# A minibinder against a DinB-like protein

The target was a DinB-like domain-containing protein from Bacillales.

Target sequence: MENAAERLKHLLHAVPEQFGRMSEAEVSERPMPDKWSPKEALGHLCDSAVNNLPRFIKIQYEKQPYVLVPYDQDQWVALQDYQNTPAEEILNLWSGLNNWILKAIEKIPAEKLSFPCVTVHQETKSLQWLIDDYVEHMEYHLNRQILKNNV

Starting binder: RPITPEQLARIEAYRDANPDSPNAYQLDQLIDAAAELRALGLPQPDVDALRELFSPEVRRRLGLV

Predicted starting complex, target first:
């Protein structure tokens, strides 16, 4: 079965291999002025990790339902300045954050996966949904904006 | 303040015209949430909460000023 943890584990192996073969020039190229370069998109995945790890932890112990706090992804990427950061540094950050997230989600007791959260669109969803969404969002960006081959 | 049908239609049109934008994933989630909330008879997503997800430029393009 390809649960979120197994999918993330696969990505932790595949992404460094594929992204690491891309040149700095390749990963720095914005396809259009208003679109992210591969480095900026990978940096956005680091921002996603930083914003979601607290959610995965806090849902388990805070008053239910846990209300997700939104963040402005465009402002985060701009202020982090991933475009002017060496690609290897962004990859190392992404790998470290997601190895940590993998460990965190693997420790969640099965009975807590049904715990409710209120999404930024005011829907009630489960912790299981949030974890699945985290990985699906990552795969979306990896396949569309970052890597040359689908993961 | 729930988004209006006109605002939702503008969001859908923008998403269709911009399939690989940085915001496409969020816009798909918004469109899906609006449909699910409607099916449940619940209020549509709130305009003020949505403004916190998008930069000023994107908000302008979506009609979420």
């Amino acid at each position: 079965m390809e649960n979120a943890a197994e999918r993330l584990k696969h990505l932790l192996h595949a992404v460094p291999e594929q992204f690491g073969r891309m040149s700095e020039a390749e990963v720095s190229e914005r396809p259009m002025p208003d679109k992210w370069s591969p480095k900026e998109a990978l940096g956005h995945l680091c921002d996603s990790a930083v914003n979601n790890l607290p959610r995965f932890i806090k849902i388990q112990y805070e008053k239910q339902p846990y209300v997700l706090v939104p963040y402005d992804q465009d402002q985060w990427v701009a202020l982090q300045d991933y475009q002017n950061t060496p690609a290897e540094e962004i990859l190392n950050l992404w790998s470290g954050l997601n190895n940590w997230i993998l460990k965190a989600i693997e420790k969640i007791p099965a009975e807590k996966l049904s715990f409710p959260c209120v999404t930024v669109h005011q829907e009630t969803k489960s912790l299981q949904w949030l974890i699945d969404d985290y990985v699906e969002h990552m795969e979306y960006h990896l396949n569309r904006q970052i890597l040359k081959n689908n993961v | 303040r729930p988004i209006t049908p006109e605002q939702l239609a503008r969001i859908e049109a923008y998403r269709d015209a911009n399939p690989d934008s940085p915001n496409a994933y969020q816009l798909d989630q918004l469109i899906d949430a609006a449909a699910e909330l409607r099916a449940l008879g619940l209020p549509q997503p709130d305009v003020d909460a949505l403004r916190e997800l998008f930069s000023p430029e994107v908000r302008r393009r979506l009609g979420l000023v």

All structures and outcomes here were computed by a structure prediction model, and real binding may differ.

## The loop before helix 2 and the contacts beyond it

Trial 1 made the binder swaps P22→A/L30→Y, and predicted binding was weaker. Loop residue P22 had rested against target W36 and hydrogen-bonded through its backbone to Q73, whereas alanine only grazed target Q145. On helix 2, tyrosine met target H121 as leucine had. Binder N23 also lost its hydrogen bond to target D74, and binder E52 and L53 left target P70. Losing the rigid proline ring may have loosened the fit, though the swaps were not tested separately.

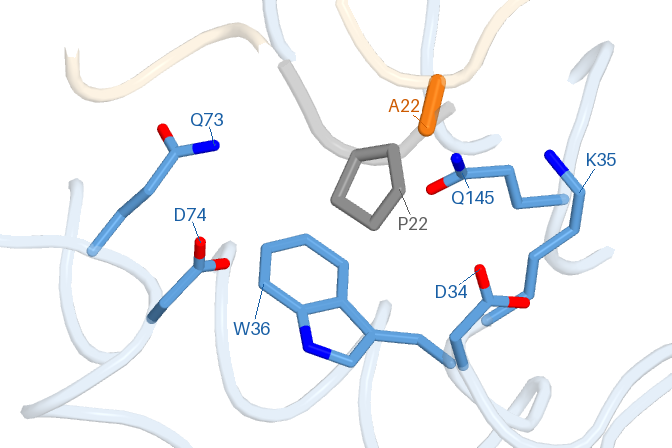
P22→A near target W36, Q73 and Q145, with the old side chain gray, the new one orange and target residues blue. Throughout, dashed lines are the polar contacts of just the one model drawn; the text goes by what most predictions agree on, which may be fewer bonds.

Trial 2, L50→M/E52→I on helix 3, also weakened predicted binding. Methionine settled against target H121, which leucine had only brushed, and isoleucine touched target D72 as well as P70. However, binder N23 and S55 lost their hydrogen bonds to target D74 and D72, which may have outweighed the added packing.

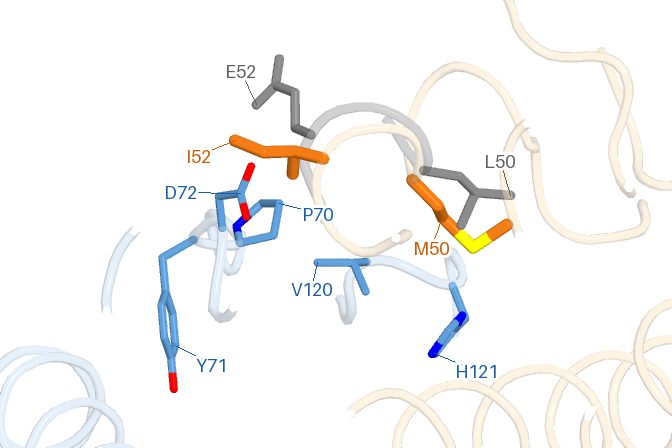
L50→M/E52→I beside target P70, D72, V120 and H121.

With Q26→I/D46→E in trial 3, predicted binding became much weaker, and the model could not place the binder reliably. Q26, on helix 2, had hydrogen-bonded to target Q73, and D46, in the loop before helix 3, had lain against target Q122. Isoleucine is branched and cannot form that bond, while glutamate carries its charge farther out than aspartate. Either could have disturbed the fit.

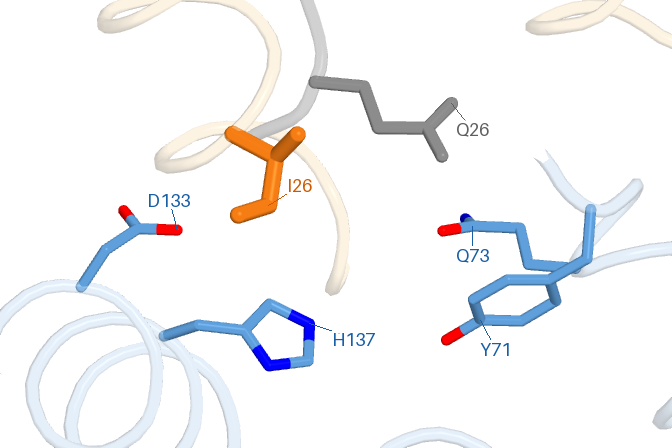
Q26→I laid onto the earlier design's pose, near target Y71, Q73, D133 and H137.

Trial 4 tried S21→Q/Q29→L and gave much weaker predicted binding, again without a dependable arrangement. Loop residue S21 had only skimmed target Y140 and Q145, but Q29 on helix 2 had hydrogen-bonded to target D133. Leucine offers a carboxylate no partner, a plausible cost, although the bulkier loop residue may have contributed.

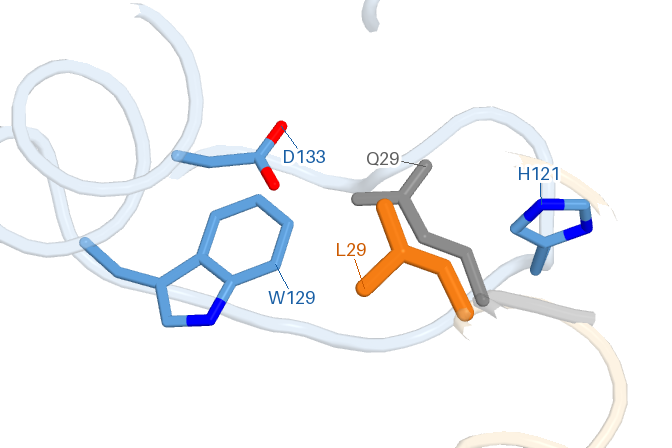
Q29→L laid onto the earlier design's pose, near target H121, W129 and D133.

## From the P70 patch to Y140

Trial 5 introduced N23→Q/L53→F, and predicted binding came out weaker. In the loop, glutamine kept asparagine's hydrogen bond to target D74. On helix 3, phenylalanine covered target P70 and V120 just as leucine had. The larger side chains thus found no new partners, and they may have shifted the binder, since its S55 lost the backbone hydrogen bond to target D72. The starting design remained the baseline.

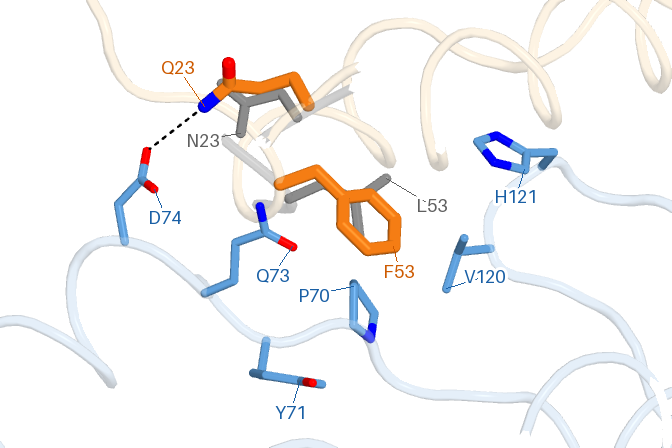
N23→Q/L53→F with target P70, Q73, D74 and V120.

In trial 6, L37→K/L53→Q made predicted binding stronger. L37, on helix 2, had leaned on the acidic target residue E123. Lysine instead hydrogen-bonded to the backbone of target H121 and Q122, a natural role for an amine on a long, flexible chain. Q53 traded leucine's packing for light contact with target P70 through Q73, V120 and H121, and binder E36 lost its salt bridge to target K125. The lysine's bonds seemed the likelier source of the gain, but neither swap was tested alone. Both entered the baseline.

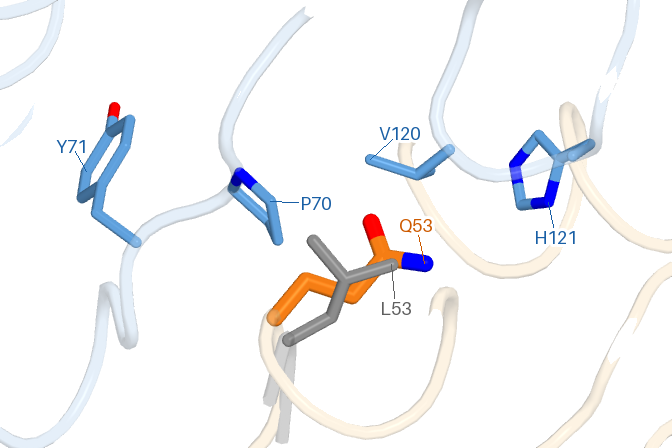
L53→Q beside target P70, Y71, V120 and H121.

Trial 7 was the single swap R15→I on helix 1. Predicted binding was much weaker, with no clear placement of the binder. Arginine had made only glancing contact with target Y140, so the contacts did not explain the loss. It may have helped support the binder's own fold.

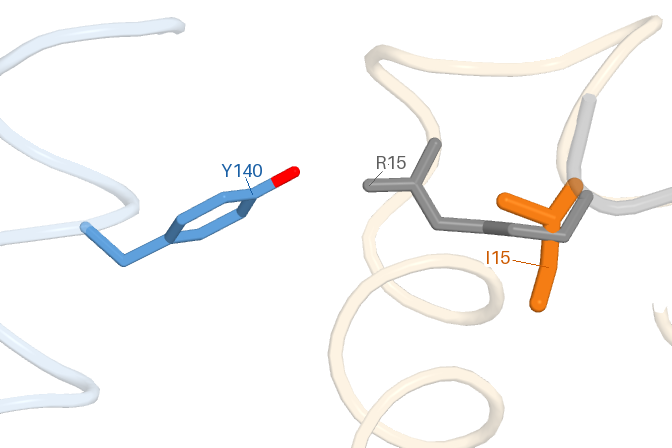
R15→I laid onto the earlier design's pose, near target Y140.

D20→E/Q29→W, in trial 8, left predicted binding much weaker and the complex uncertain. Loop residue D20 had formed a salt bridge with target R144 and a backbone hydrogen bond to Q145. Glutamate preserved the charge but changed its reach, while tryptophan put a large ring where Q29 had bonded to target D133. Both sites may depend on precise side-chain geometry.

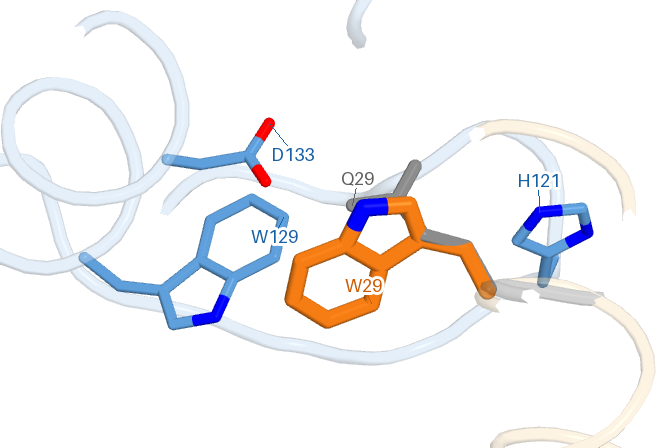
Q29→W laid onto the earlier design's pose, near target H121, W129 and D133.

## Around target residues 120 to 125

Trial 9, A33→Y/E52→Y, produced much weaker predicted binding and no trustworthy structure of the complex. A33 on helix 2 had sat against target H121 and E123, and E52 on helix 3 against target P70. Where a methyl group already reaches the target, a tyrosine ring probably lacks room, though the swap at 52 could also have been responsible.

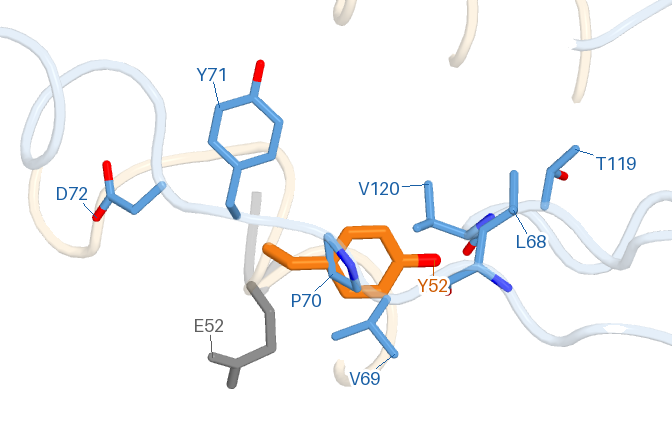
E52→Y laid onto the earlier design's pose, near target P70, Y71, D72 and V120.

Predicted binding after D46→L/S55→T, in trial 10, was much weaker, and the binder's position was unresolved. These residues lay in the loops flanking helix 3 and had made backbone hydrogen bonds, D46 to target Q122 and S55 to target D72. Such bonds depend on loop shape, which a hydrophobic leucine or a branched threonine might have altered.

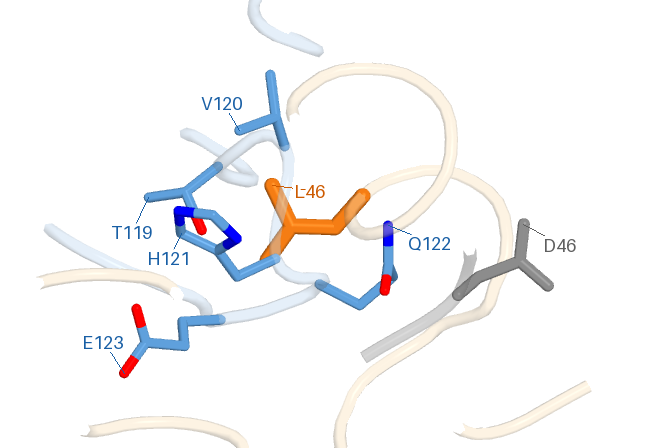
D46→L laid onto the earlier design's pose, near target V120, H121, Q122 and E123.

Trial 11 shortened one helix 3 side chain with Q53→N, and predicted binding was much weaker. Asparagine kept most of glutamine's light contacts but no longer reached target H121. Elsewhere, binder N23 lost its hydrogen bond to target D74, and binder K37 its bond to the H121 backbone. Because the amide group was unchanged, the result suggested that length mattered here, perhaps in seating the binder as a whole.

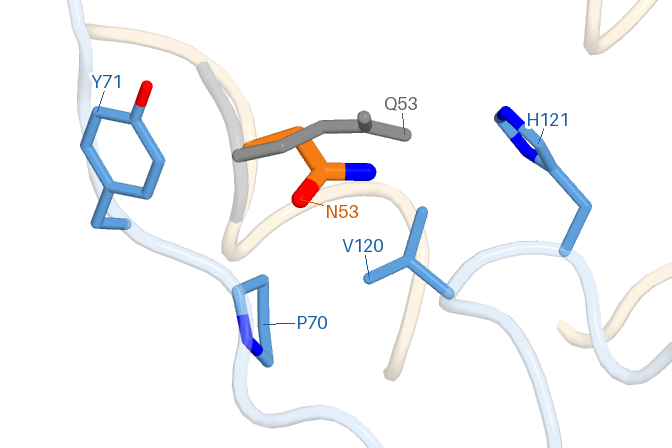
Q53→N beside target P70, Y71, V120 and H121.

Trial 12 reversed a charge on helix 2 with E36→R, and predicted binding was stronger. In the baseline, E36 had held no lasting contact with the target. Arginine formed a salt bridge with target E123, although it also lay near the positive K125. Binder Y25 lost its packing against target D133, and binder A33 against E123. The gain belonged to this one swap and most likely came from the new charge pair. R36 was carried forward.

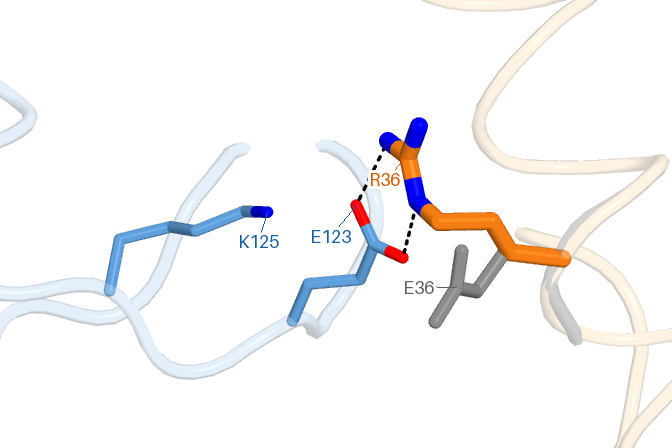
E36→R with target E123 and K125.

Q26→P/A49→P followed in trial 13 and strengthened predicted binding. On helix 3, P49 nestled against target V120, which alanine had only brushed. On helix 2, P26 gave up glutamine's hydrogen bond to target Q73. Binder D20 also lost its backbone bond to target Q145, and binder Q53 its packing with V120. Both prolines sat early in their helices, where proline is often tolerated, so a stiffer backbone may have helped alongside the nonpolar contact. The Q26 bond was evidently dispensable here, making its loss alone a doubtful explanation for trial 3. The pair joined the baseline, without either swap earning separate credit.

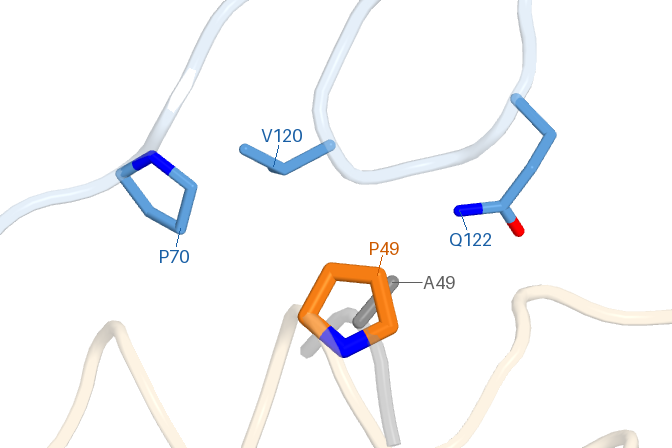
A49→P beside target P70, V120 and Q122.

## The interface rim and the face of helix 2

Trial 14 tested S21→D/L50→R. The binder was predicted to bind much more weakly and found no well-defined position. S21 in the loop had just reached target Q145, and L50 on helix 3 had lightly touched target V120 and H121. Such faint contacts explained little, though new charges might have upset the loop or the binder's own packing.

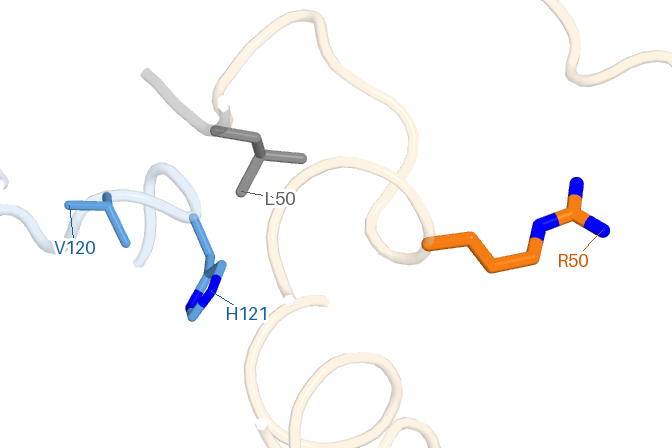
L50→R laid onto the earlier design's pose, near target V120 and H121.

For A24→L on helix 2, in trial 15, predicted binding was weaker. Leucine pressed against target Y140, which alanine had hardly reached, and binder Q53 regained its packing with target V120. These gains did not account for the outcome, and they showed that more contact need not improve a design.

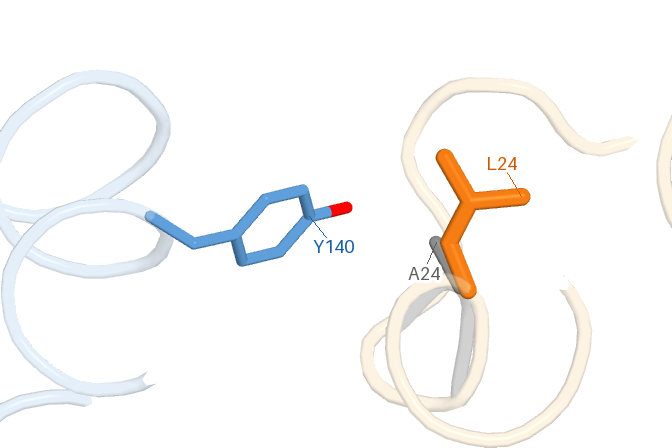
A24→L beside target Y140.

Trial 16 combined Q29→E/F54→Q, giving much weaker predicted binding and an unreliable complex. Glutamate replaced the amide that had bonded to target D133 with a negative charge likely to repel it. F54, in the loop after helix 3, had only grazed target D72, but removing its ring could have done harm as well.

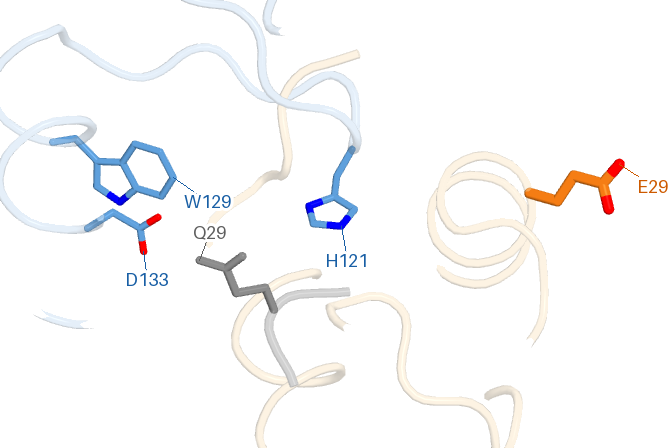
Q29→E laid onto the earlier design's pose, near target H121, W129 and D133.

F54→K alone, in trial 17, made predicted binding much weaker, and the model settled on no convincing placement. The loss of a faint contact with target D72 seemed too small a cause. The aromatic ring may instead have supported the binder's fold, in which case F54→Q could have explained trial 16 without Q29→E.

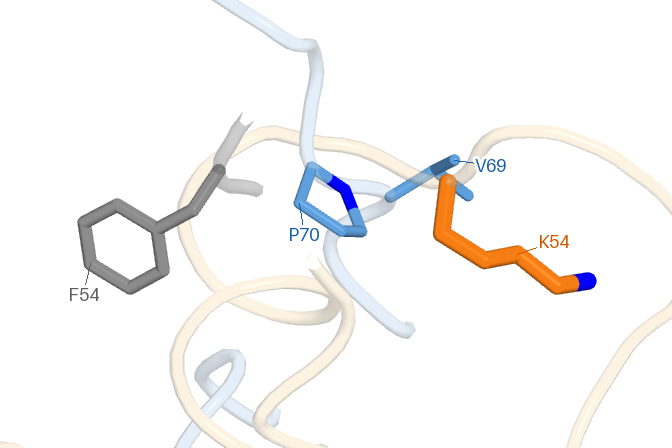
F54→K laid onto the earlier design's pose, near target V69 and P70.

Trial 18 made L30→Y/R36→Y on helix 2. Predicted binding was much weaker, with the docking left in doubt. L30 had rested against target H121, and R36 had paired with target E123. Tyrosine at 36 could not form that salt bridge. Tyrosine at 30 had also accompanied weaker predicted binding in trial 1, but it was never tried alone.

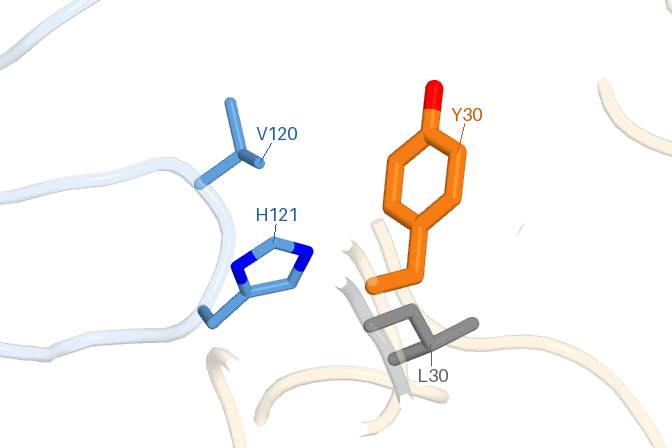
L30→Y laid onto the earlier design's pose, near target V120 and H121.

## What this target wants from a binder

The best design was the baseline from trial 13, carrying Q26→P/E36→R/L37→K/A49→P/L53→Q. Its predicted binding was much stronger than the starting design's, and its interface was modelled with confidence.

Final binder: RPITPEQLARIEAYRDANPDSPNAYPLDQLIDAAARKRALGLPQPDVDPLREQFSPEVRRRLGLV

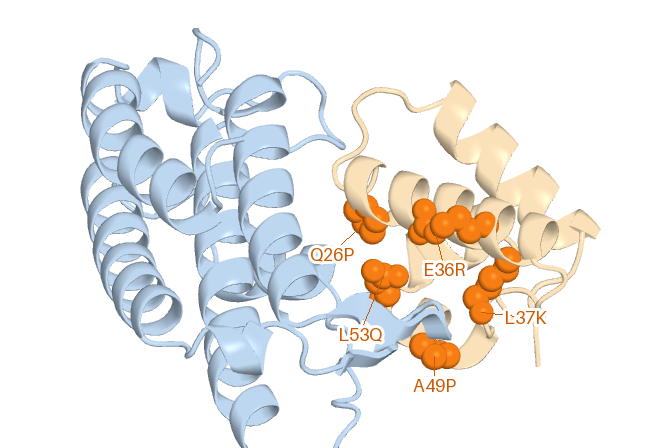
The final complex, with the target pale blue, the binder pale orange and side chains that differ from the start as orange spheres.

Around the target's 120 to 123 stretch, the predictions favored long, positive side chains beside compact nonpolar ones. Binder R36 paired with target E123, and binder K37 bonded to the backbone of H121 and Q122. Binder L30, A33 and P45 surrounded target H121, while binder P49 covered V120. At binder position 53, next to target P70, glutamine was clearly preferred to the shorter asparagine.

Elsewhere, the predictions favored keeping the starting contacts. Binder D20 supplied an acid for target R144, P22 a ring against target W36, and N23 an amide for target Q73 and D74. Binder Y25 lay across target E136, H137 and Y140 and, like binder Q29, hydrogen-bonded to target D133. Binder D46 and S55 held backbone bonds to target Q122 and D72.

The predictions argued against extra bulk at binder position 24 and, less certainly, at 30 and 33. Every replacement of Q29 or D46 also fared poorly, though always alongside another swap. Binder R15 and F54 were best left in place despite their faint contact with the target, since single swaps at either made predicted binding much weaker.